# Side-chain swaps in a minibinder against an ArsR family regulator

Target, an ArsR family transcriptional regulator from Bacillales: MALTTEQIAAISKALSDPIRLRILDLIQAGYDQLSSSPPVTCCTGGVCVCDIQDALGMAQSKVSYHLRELKNAGLVNETKVGKWNFYMINYFTLKMFQEELQHRYNGGAENDATKLGDSESNRAGSA

Starting binder, 64 residues: SEEFVESIGDIVFGDDPNKELVIELMEENGMSAEEVIEEFAKQYSDDPDMVEAFEETILELLNQ

Predicted starting complex, target first:
Amino acid sequence: MALTTEQIAAISKALSDPIRLRILDLIQAGYDQLSSSPPVTCCTGGVCVCDIQDALGMAQSKVSYHLRELKNAGLVNETKVGKWNFYMINYFTLKMFQEELQHRYNGGAENDATKLGDSESNRAGSA
Amino acid sequence: SEEFVESIGDIVFGDDPNKELVIELMEENGMSAEEVIEEFAKQYSDDPDMVEAFEETILELLNQ
């Protein structure tokens, strides 16, 4: 299903803030890579707001604002487990966004040929 | 106070904003919506988009 220009713009706005990219990275990493433990065991695999807050050193209101922006763009889903809210990445939205950009701007029909080998022009000796 | 402003922010950006609770907290602290917005802007001056979103959201919530 194709995305409208407005939907692309909304997703792009949500992704344009470094704080929101850091939040997405934390959610992608999950508790396996966080130093903290989840407040409850959850089979959905999300990350709770308090753990995002602790990892970023940010006030809860600031984290909640940025999560709302991600949720409104469809980039994360919220799941409630007891009194806790967990967030997980909406990979379907990311897939649609990636496919739409490729479809509209057609770079993939062109070639794969211009990967430069590492060895040719890497002259860092002047440093 | 910083704690009061943070409590309002948690409600406004939370998953279930509550107009009556916001009004109650404002009245208990003797602050108008404009004063709350001004204090929030001072506290989060490094994130002007967040401040704008707070203003829009709290005013919409109170205008329901």
């Amino acid at each position: 299903m194709a995305l409208t220009t407005e939907q692309i713009a909304a997703i792009s706005k949500a992704l344009s803030d470094p704080i929101r990219l850091r939040i997405l990275d934390l959610i992608q990493a999950g508790y396996d890579q966080l130093s903290s433990s989840p407040p409850v065991t959850c089979c959905t695999g999300g990350v709770c707001v308090c753990d995002i807050q602790d990892a970023l050193g940010m006030a809860q209101s600031k984290v909640s604002y940025h999560l709302r922006e991600l949720k409104n763009a469809g980039l994360v889903n919220e799941t409630k487990v007891g009194k806790w809210n967990f967030y997980m990445i909406n990979y379907f939205t990311l897939k649609m966004f990636q496919e739409e950009l490729q479809h509209r701007y057609n770079g993939g029909a062109e070639n794969d040929a211009t990967k430069l080998g590492d060895s040719e022009s890497n002259r860092a000796g002047s440093a | 106070s910083e704690e009061f402003v943070e409590s309002i922010g948690d409600i406004v950006f939370g998953d279930d904003p509550n107009k009556e609770l916001v009004i109650e907290l404002m009245e208990e602290n003797g602050m108008s919506a404009e004063e709350v917005i001004e204090e929030f802007a001072k506290q989060y001056s490094d994130d002007p988009d967040m401040v704008e979103a707070f203003e829009e959201t709290i005013l919409e919530l109170l205008n329901q």

The site centers on a target helix carrying Q60, S61, K62, S64, Y65, H66 and R68, flanked by A59 and D17 in loops and E78 in a strand. The binder meets it with helices 1, 3 and 4 and with the loops holding its D15, D46 and D47.

All structures and outcomes here are computed, and none has been checked by experiment. Each trial is compared with the parent sequence, the best design up to that point.

## Trial 1

F13M+D49R sharply lowers predicted affinity. In the parent, binder F13 on helix 1 rests against target S64, Y65 and R68, while D49 on helix 4 only grazes Y65. The variant has no reliable docked position, so its contacts are unknown. Flexible methionine may be a poor substitute for the flat ring, but the charge reversal at position 49 could also be responsible.

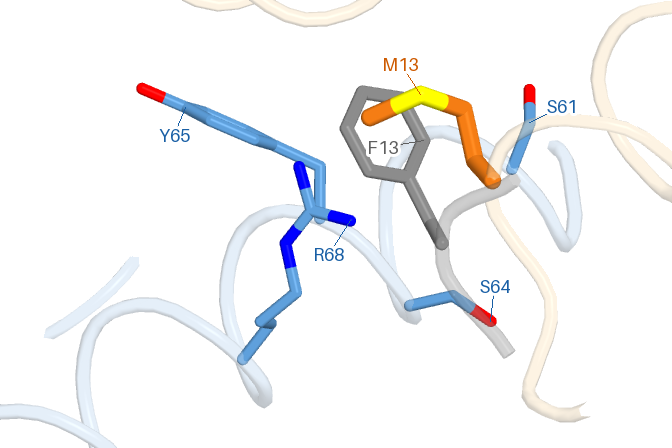
F13M near target S61, S64, Y65 and R68, with the old side chain in gray, the new one in orange and target residues in blue. These views use one predicted model apiece and draw its polar contacts as dashes; the discussion ignores those that don't recur across predictions.

## Trial 2

With E6K+D47Q+D49R, predicted affinity falls steeply. Binder E6 on helix 1 hydrogen-bonds to the backbone of target Q60 and S61, and loop residue D47 to target H66. The variant cannot be placed with confidence. All three swaps remove negative charge, and two add positive charge, which plausibly suits a helix bearing target K62 and R68 poorly.

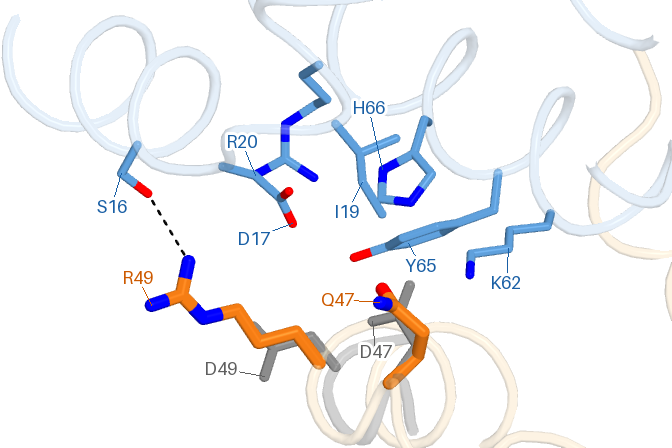
D47Q and D49R, with target residues including D17, K62, Y65 and H66.

## Trial 3

E6Y+G9S+A53S is predicted to destabilize the complex severely, leaving no dependable binding geometry. Tyrosine replaces the carboxylate that binder E6 offers to target Q60 and S61. The serines add hydroxyls where binder G9 skims target S61 and where A53, on helix 4, touches target Y65. Lost hydrogen bonds or crowding could each explain the result.

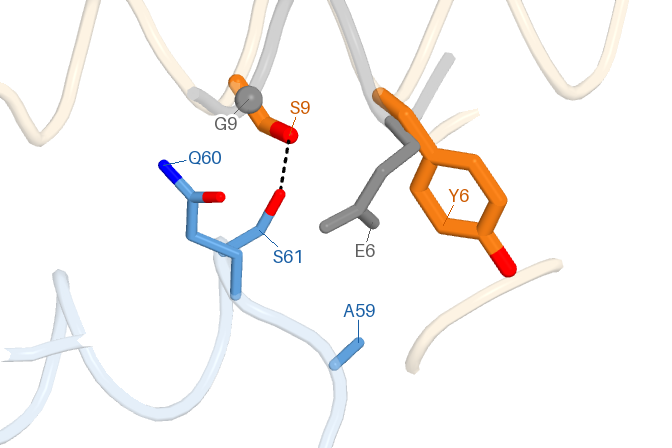
E6Y and G9S beside target A59, Q60 and S61.

## Trial 4

Predicted affinity decreases with E6Q+D47L. Binder Q6 loses the glutamate's hydrogen bonds and keeps only marginal contact with target S61. L47 leans against target K62, escaping the like charge of target D17 but giving up the bond to H66. Binder Y44 also loses contact with target A59. The new nonpolar contact apparently does not make up for these losses.

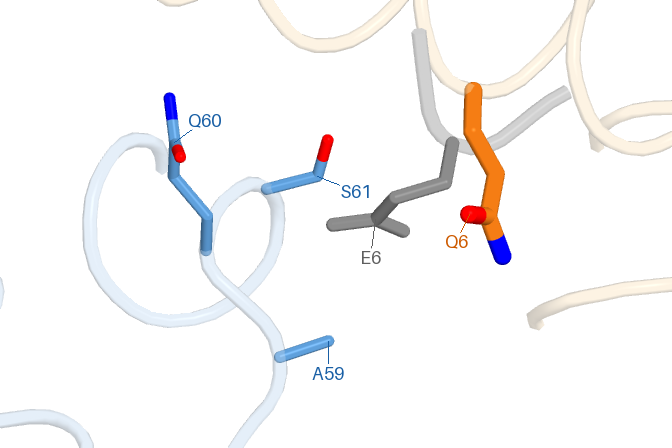
E6Q beside target A59, Q60 and S61.

## Trial 5

E6D+T57L increases predicted affinity, and the variant becomes the parent sequence. Binder D6 still hydrogen-bonds to target S61, including its backbone. Backbone NH groups at the start of a helix generally welcome a carboxylate, which may be why aspartate serves here.

On helix 4, L57 trades the threonine's hydrogen bond to target R68 for nonpolar contact with that residue. Binder D10 meanwhile gains hydrogen bonds to target Q60 and S64 and loses its bond to the S61 backbone. The gain cannot be assigned to either swap alone.

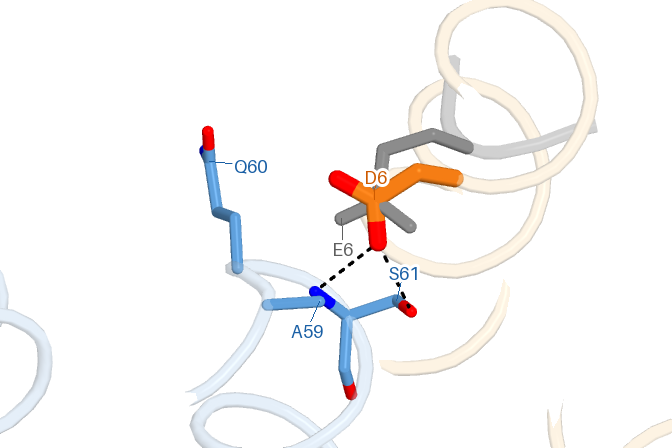
E6D beside target A59, Q60 and S61.

## Trial 6

G9S+M50A+L57E causes a large drop in predicted affinity, and no trustworthy complex emerges. Binder M50 on helix 4 spans target S61, K62 and Y65, a reach that alanine lacks. E57 could in principle pair with target R68, but it replaces the leucine lying against that residue. Lost nonpolar surface is a reasonable explanation, although the serine at position 9 may contribute.

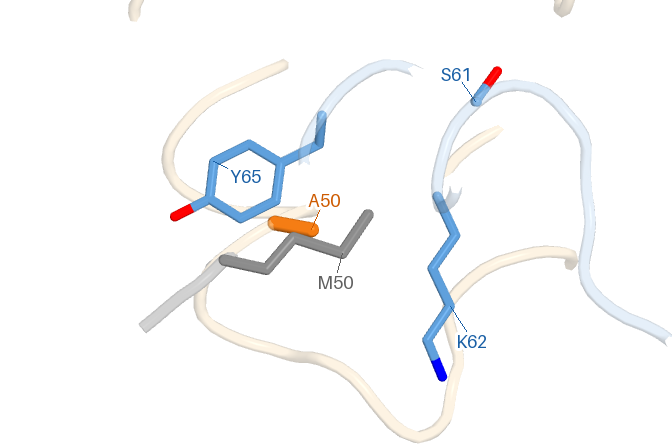
M50A among target S61, K62 and Y65.

## Trial 7

For F13W+D15N+L57Y, predicted affinity falls substantially. Binder W13 still covers target S61, S64 and Y65, but now meets R68 through a backbone hydrogen bond, as does binder G14. Binder D15, which in this parent forms a salt bridge with target K71, gives way to an asparagine that hydrogen-bonds to K71 and E78.

Binder Y57 leaves target R68 for a hydrogen bond to N72, and binder Y44 loses target A59. The added hydrogen bonds seem to be worth less than the salt bridge and the nonpolar contacts around R68.

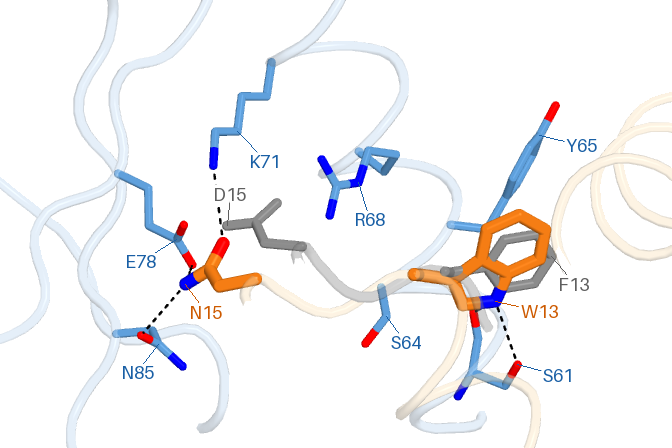
F13W and D15N, with target residues including Y65, R68, K71 and E78.

## Trial 8

G9L+F13I is predicted to destabilize the complex strongly. Binder L9 presses against target S61, which glycine scarcely reached, while I13 keeps S64, Y65 and R68 but loses S61. Binder D6 loses its hydrogen bonds to S61, and D10 shifts its bond from target Q60 to S61.

A new salt bridge from binder D47 to target K62 comes with binder D49 approaching the like charge of target D17. One reading is that bulk at position 9 displaces helix 1 from its polar anchor.

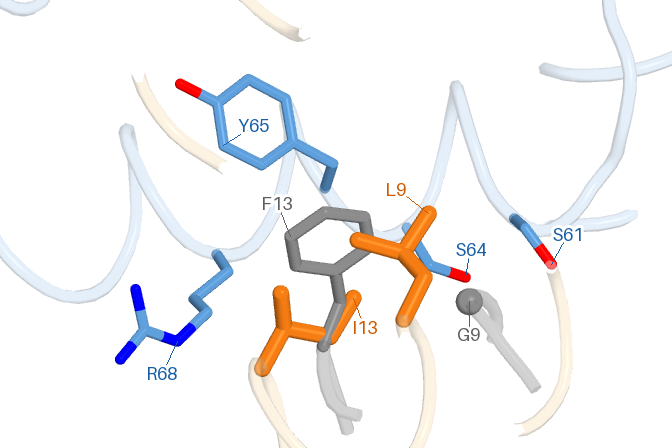
F13I and G9L against target S61, S64, Y65 and R68.

## Trial 9

Predicted affinity decreases greatly with D10T+Y44F. In the parent, binder D10 on helix 1 hydrogen-bonds to target Q60 and S64, and Y44 on helix 3 touches target A59 and hydrogen-bonds to S61. The swaps remove the carboxylate and the phenolic hydroxyl together, which may be too costly in this parent. The variant's placement is too uncertain to tell.

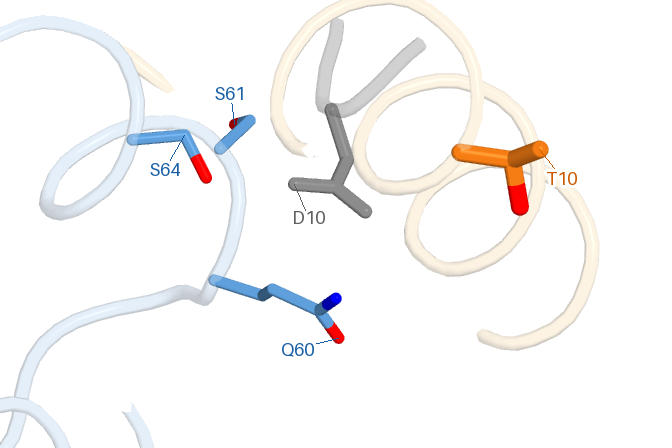
D10T near target Q60, S61 and S64, with the variant overlaid on the parent's pose.

## Trial 10

F13V+D15K brings a steep fall in predicted affinity. Binder V13 reaches only target Y65, whereas phenylalanine also covered S61, S64 and R68. Binder K15 loses the salt bridge to target K71 and lies against N85, forming no pair with acidic E78. Both the smaller contact surface and the lost charge pair are likely costs.

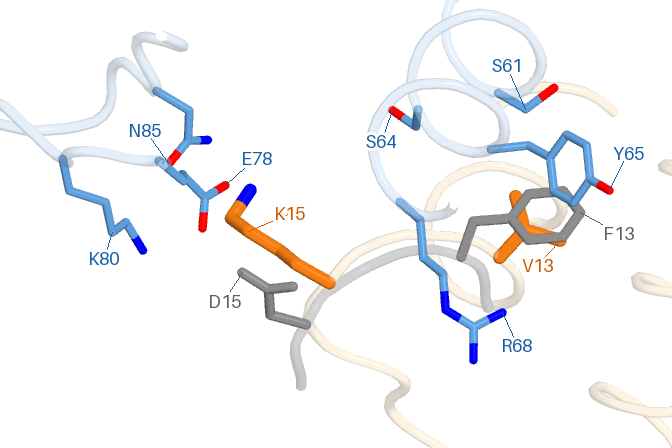
F13V and D15K, with target residues including Y65, R68, E78 and N85.

## Trial 11

Predicted affinity rises with G14D+E38R, and both swaps enter the parent sequence. Neither original residue has a steady contact with the target. Binder R38 on helix 3 still has none, and loop residue D14 only comes near the like charge of target E78. The contacts do not explain the improvement.

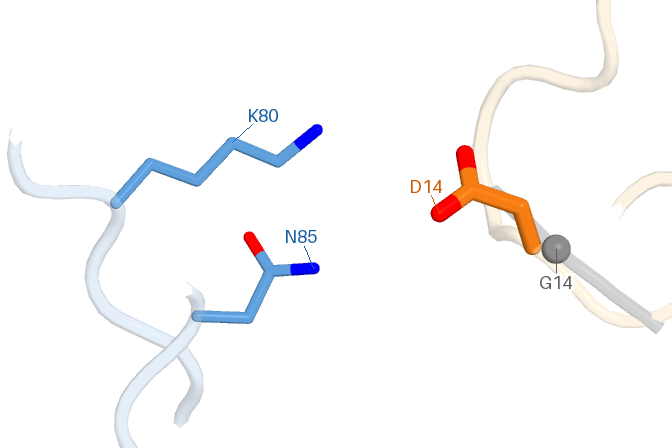
G14D near target K80 and N85.

## Trial 12

D47T+L57Y markedly reduces predicted affinity, and the binder finds no well-defined position. Threonine removes the carboxylate with which binder D47 bonds to target H66. Tyrosine replaces the leucine against target R68, a contact it failed to keep in trial 7. Either loss could matter.

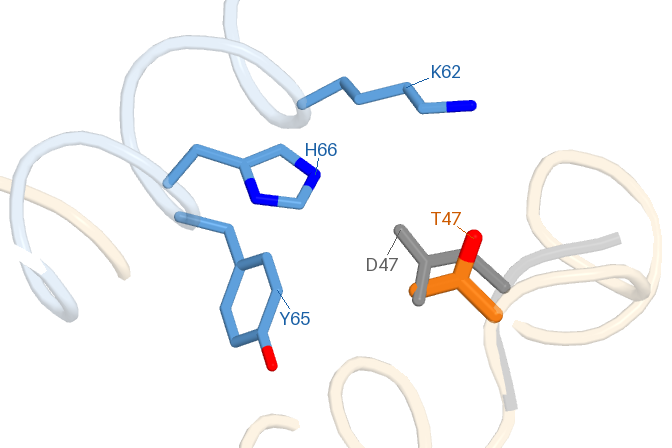
D47T near target K62, Y65 and H66, with the variant overlaid on the parent's pose.

## Trial 13

D15S+D47S+M50N is predicted to destabilize the complex heavily. The serines remove the binder carboxylates that engage target K71 and H66. Asparagine puts a short polar group where binder M50 lies across target S61, K62 and Y65. With no credible docked model, these possible costs cannot be separated.

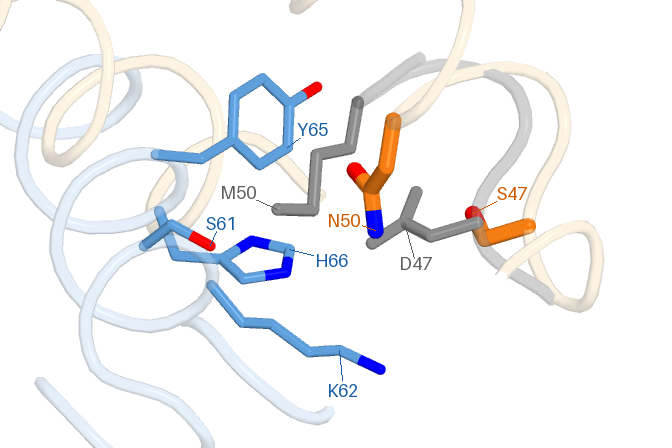
M50N and D47S near target S61, K62, Y65 and H66, with the variant overlaid on the parent's pose.

## Trial 14

With D10T+Y44F+D49G, predicted affinity increases, and all three swaps are carried forward. Binder T10 stays against target Q60 and exchanges the aspartate's hydrogen bonds for a bond to the S61 backbone. F44 keeps target A59 without the hydroxyl bond to S61. The backbone of binder G49 hydrogen-bonds to target Y65, which D49 only brushed.

Binder D47 now touches target K62, though it also nears D17, and binder D14 is no longer close to target E78. D10T+Y44F fared badly in trial 9, so its effect depends on context. Glycine may let helix 4 settle closer to Y65, but this parent also carries G14D+E38R, so D49G is not isolated.

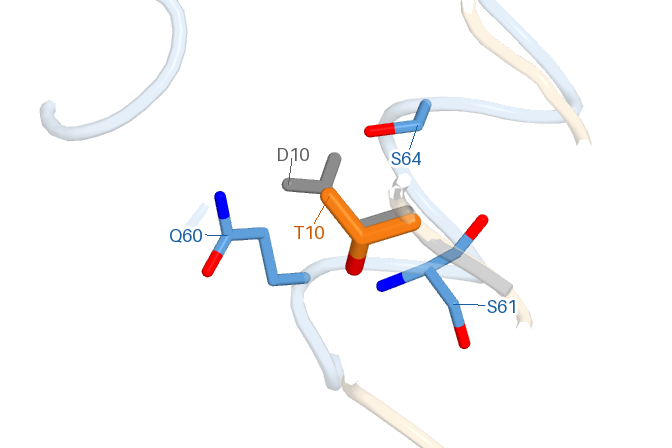
D10T beside target Q60, S61 and S64.

## Trial 15

Predicted affinity falls sharply for F13L+F44Y. Binder L13 keeps target S61 and Y65 but loses S64 and R68. Y44 regains its hydrogen bond to S61, binder T10 gains contact with S61, and the backbone of binder D14 bonds to R68. Binder D6, however, loses a bond to the target Q60 backbone. Because earlier parents tolerate Y44, the missing ring at position 13 is the likelier cause.

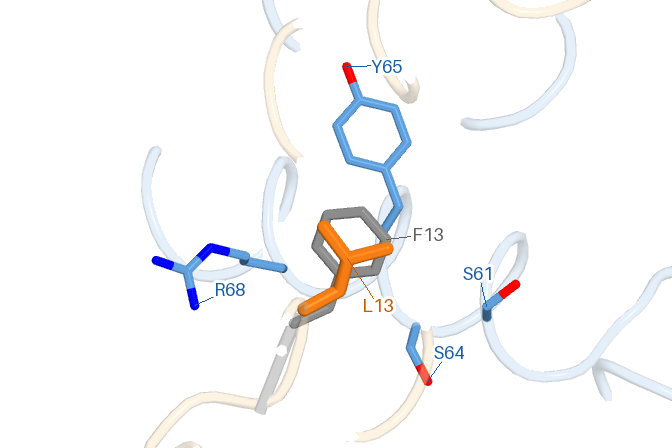
F13L against target S61, S64, Y65 and R68.

## Trial 16

T10I+F13L decreases predicted affinity by a wide margin. Binder I10 touches target Q60 and S61 but lacks the threonine's hydrogen bond. L13 retains side-chain contact only with target Y65, while its backbone bonds to R68. Binder F44 gains contact with target K62. Leucine again covers less than phenylalanine, which suggests a cause shared with trial 15.

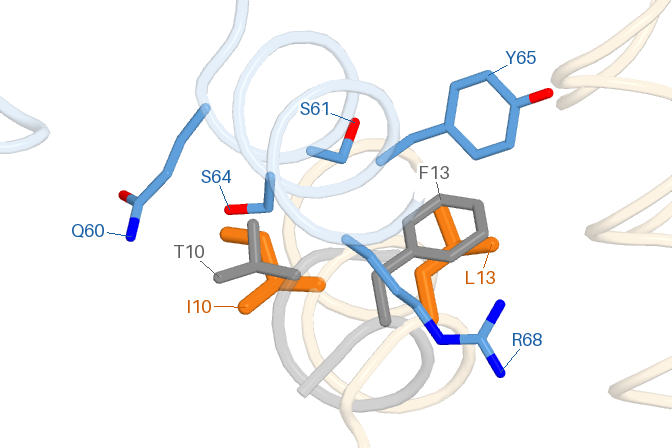
F13L and T10I beside target Q60, S61, S64, Y65 and R68.

## Trial 17

F40S+L57I is predicted to destabilize the complex considerably, and its docking is unresolved. Binder F40 on helix 3 has only slight contact with target S61, so serine may do its harm within the binder's own fold. Isoleucine branches closer to the backbone than leucine and may fit target R68 less well. Both explanations are untested.

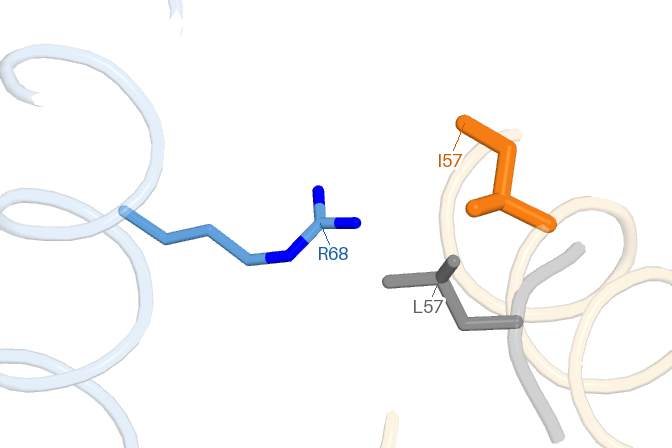
L57I near target R68, with the variant overlaid on the parent's pose.

## The resulting design

The best design overall comes from trial 14 and carries E6D+D10T+G14D+E38R+Y44F+D49G+T57L. Its predicted affinity is far above that of the starting binder, and its interface is modelled with confidence.

Its sequence: SEEFVDSIGTIVFDDDPNKELVIELMEENGMSAEEVIREFAKQFSDDPGMVEAFEELILELLNQ

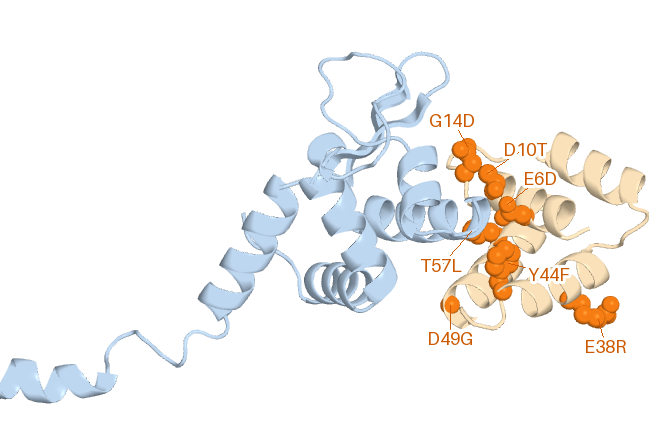
The whole final complex, with the target in pale blue, the binder in pale orange and side chains that differ from the start as orange spheres.

## What the predictions favor

Every trial combines swaps, so these preferences are inferences. At the center, the predictions favor phenylalanine at binder position 13, spanning target S61, S64, Y65 and R68. Every variant with a smaller or larger replacement fares far worse. Binder M50, A53 and L57 extend this nonpolar surface across target K62, Y65 and R68, and F44 covers target A59.

Around it, the predictions favor acidic binder residues: D6 at the backbone of target Q60 and S61, D15 at K71, D46 at K62 and D47 at H66. Glycine is preferred at binder position 9, close to target S61. T10, F44 and G49 succeed together in a binder that already carries D14 and R38.

The changes to avoid are neutralizing or reversing the acids at binder positions 6, 15 and 47, adding bulk at 9, placing arginine at 49, shortening M50, and replacing F13 or L57. Extra hydrogen bonds do not appear to compensate for losing the central nonpolar contacts.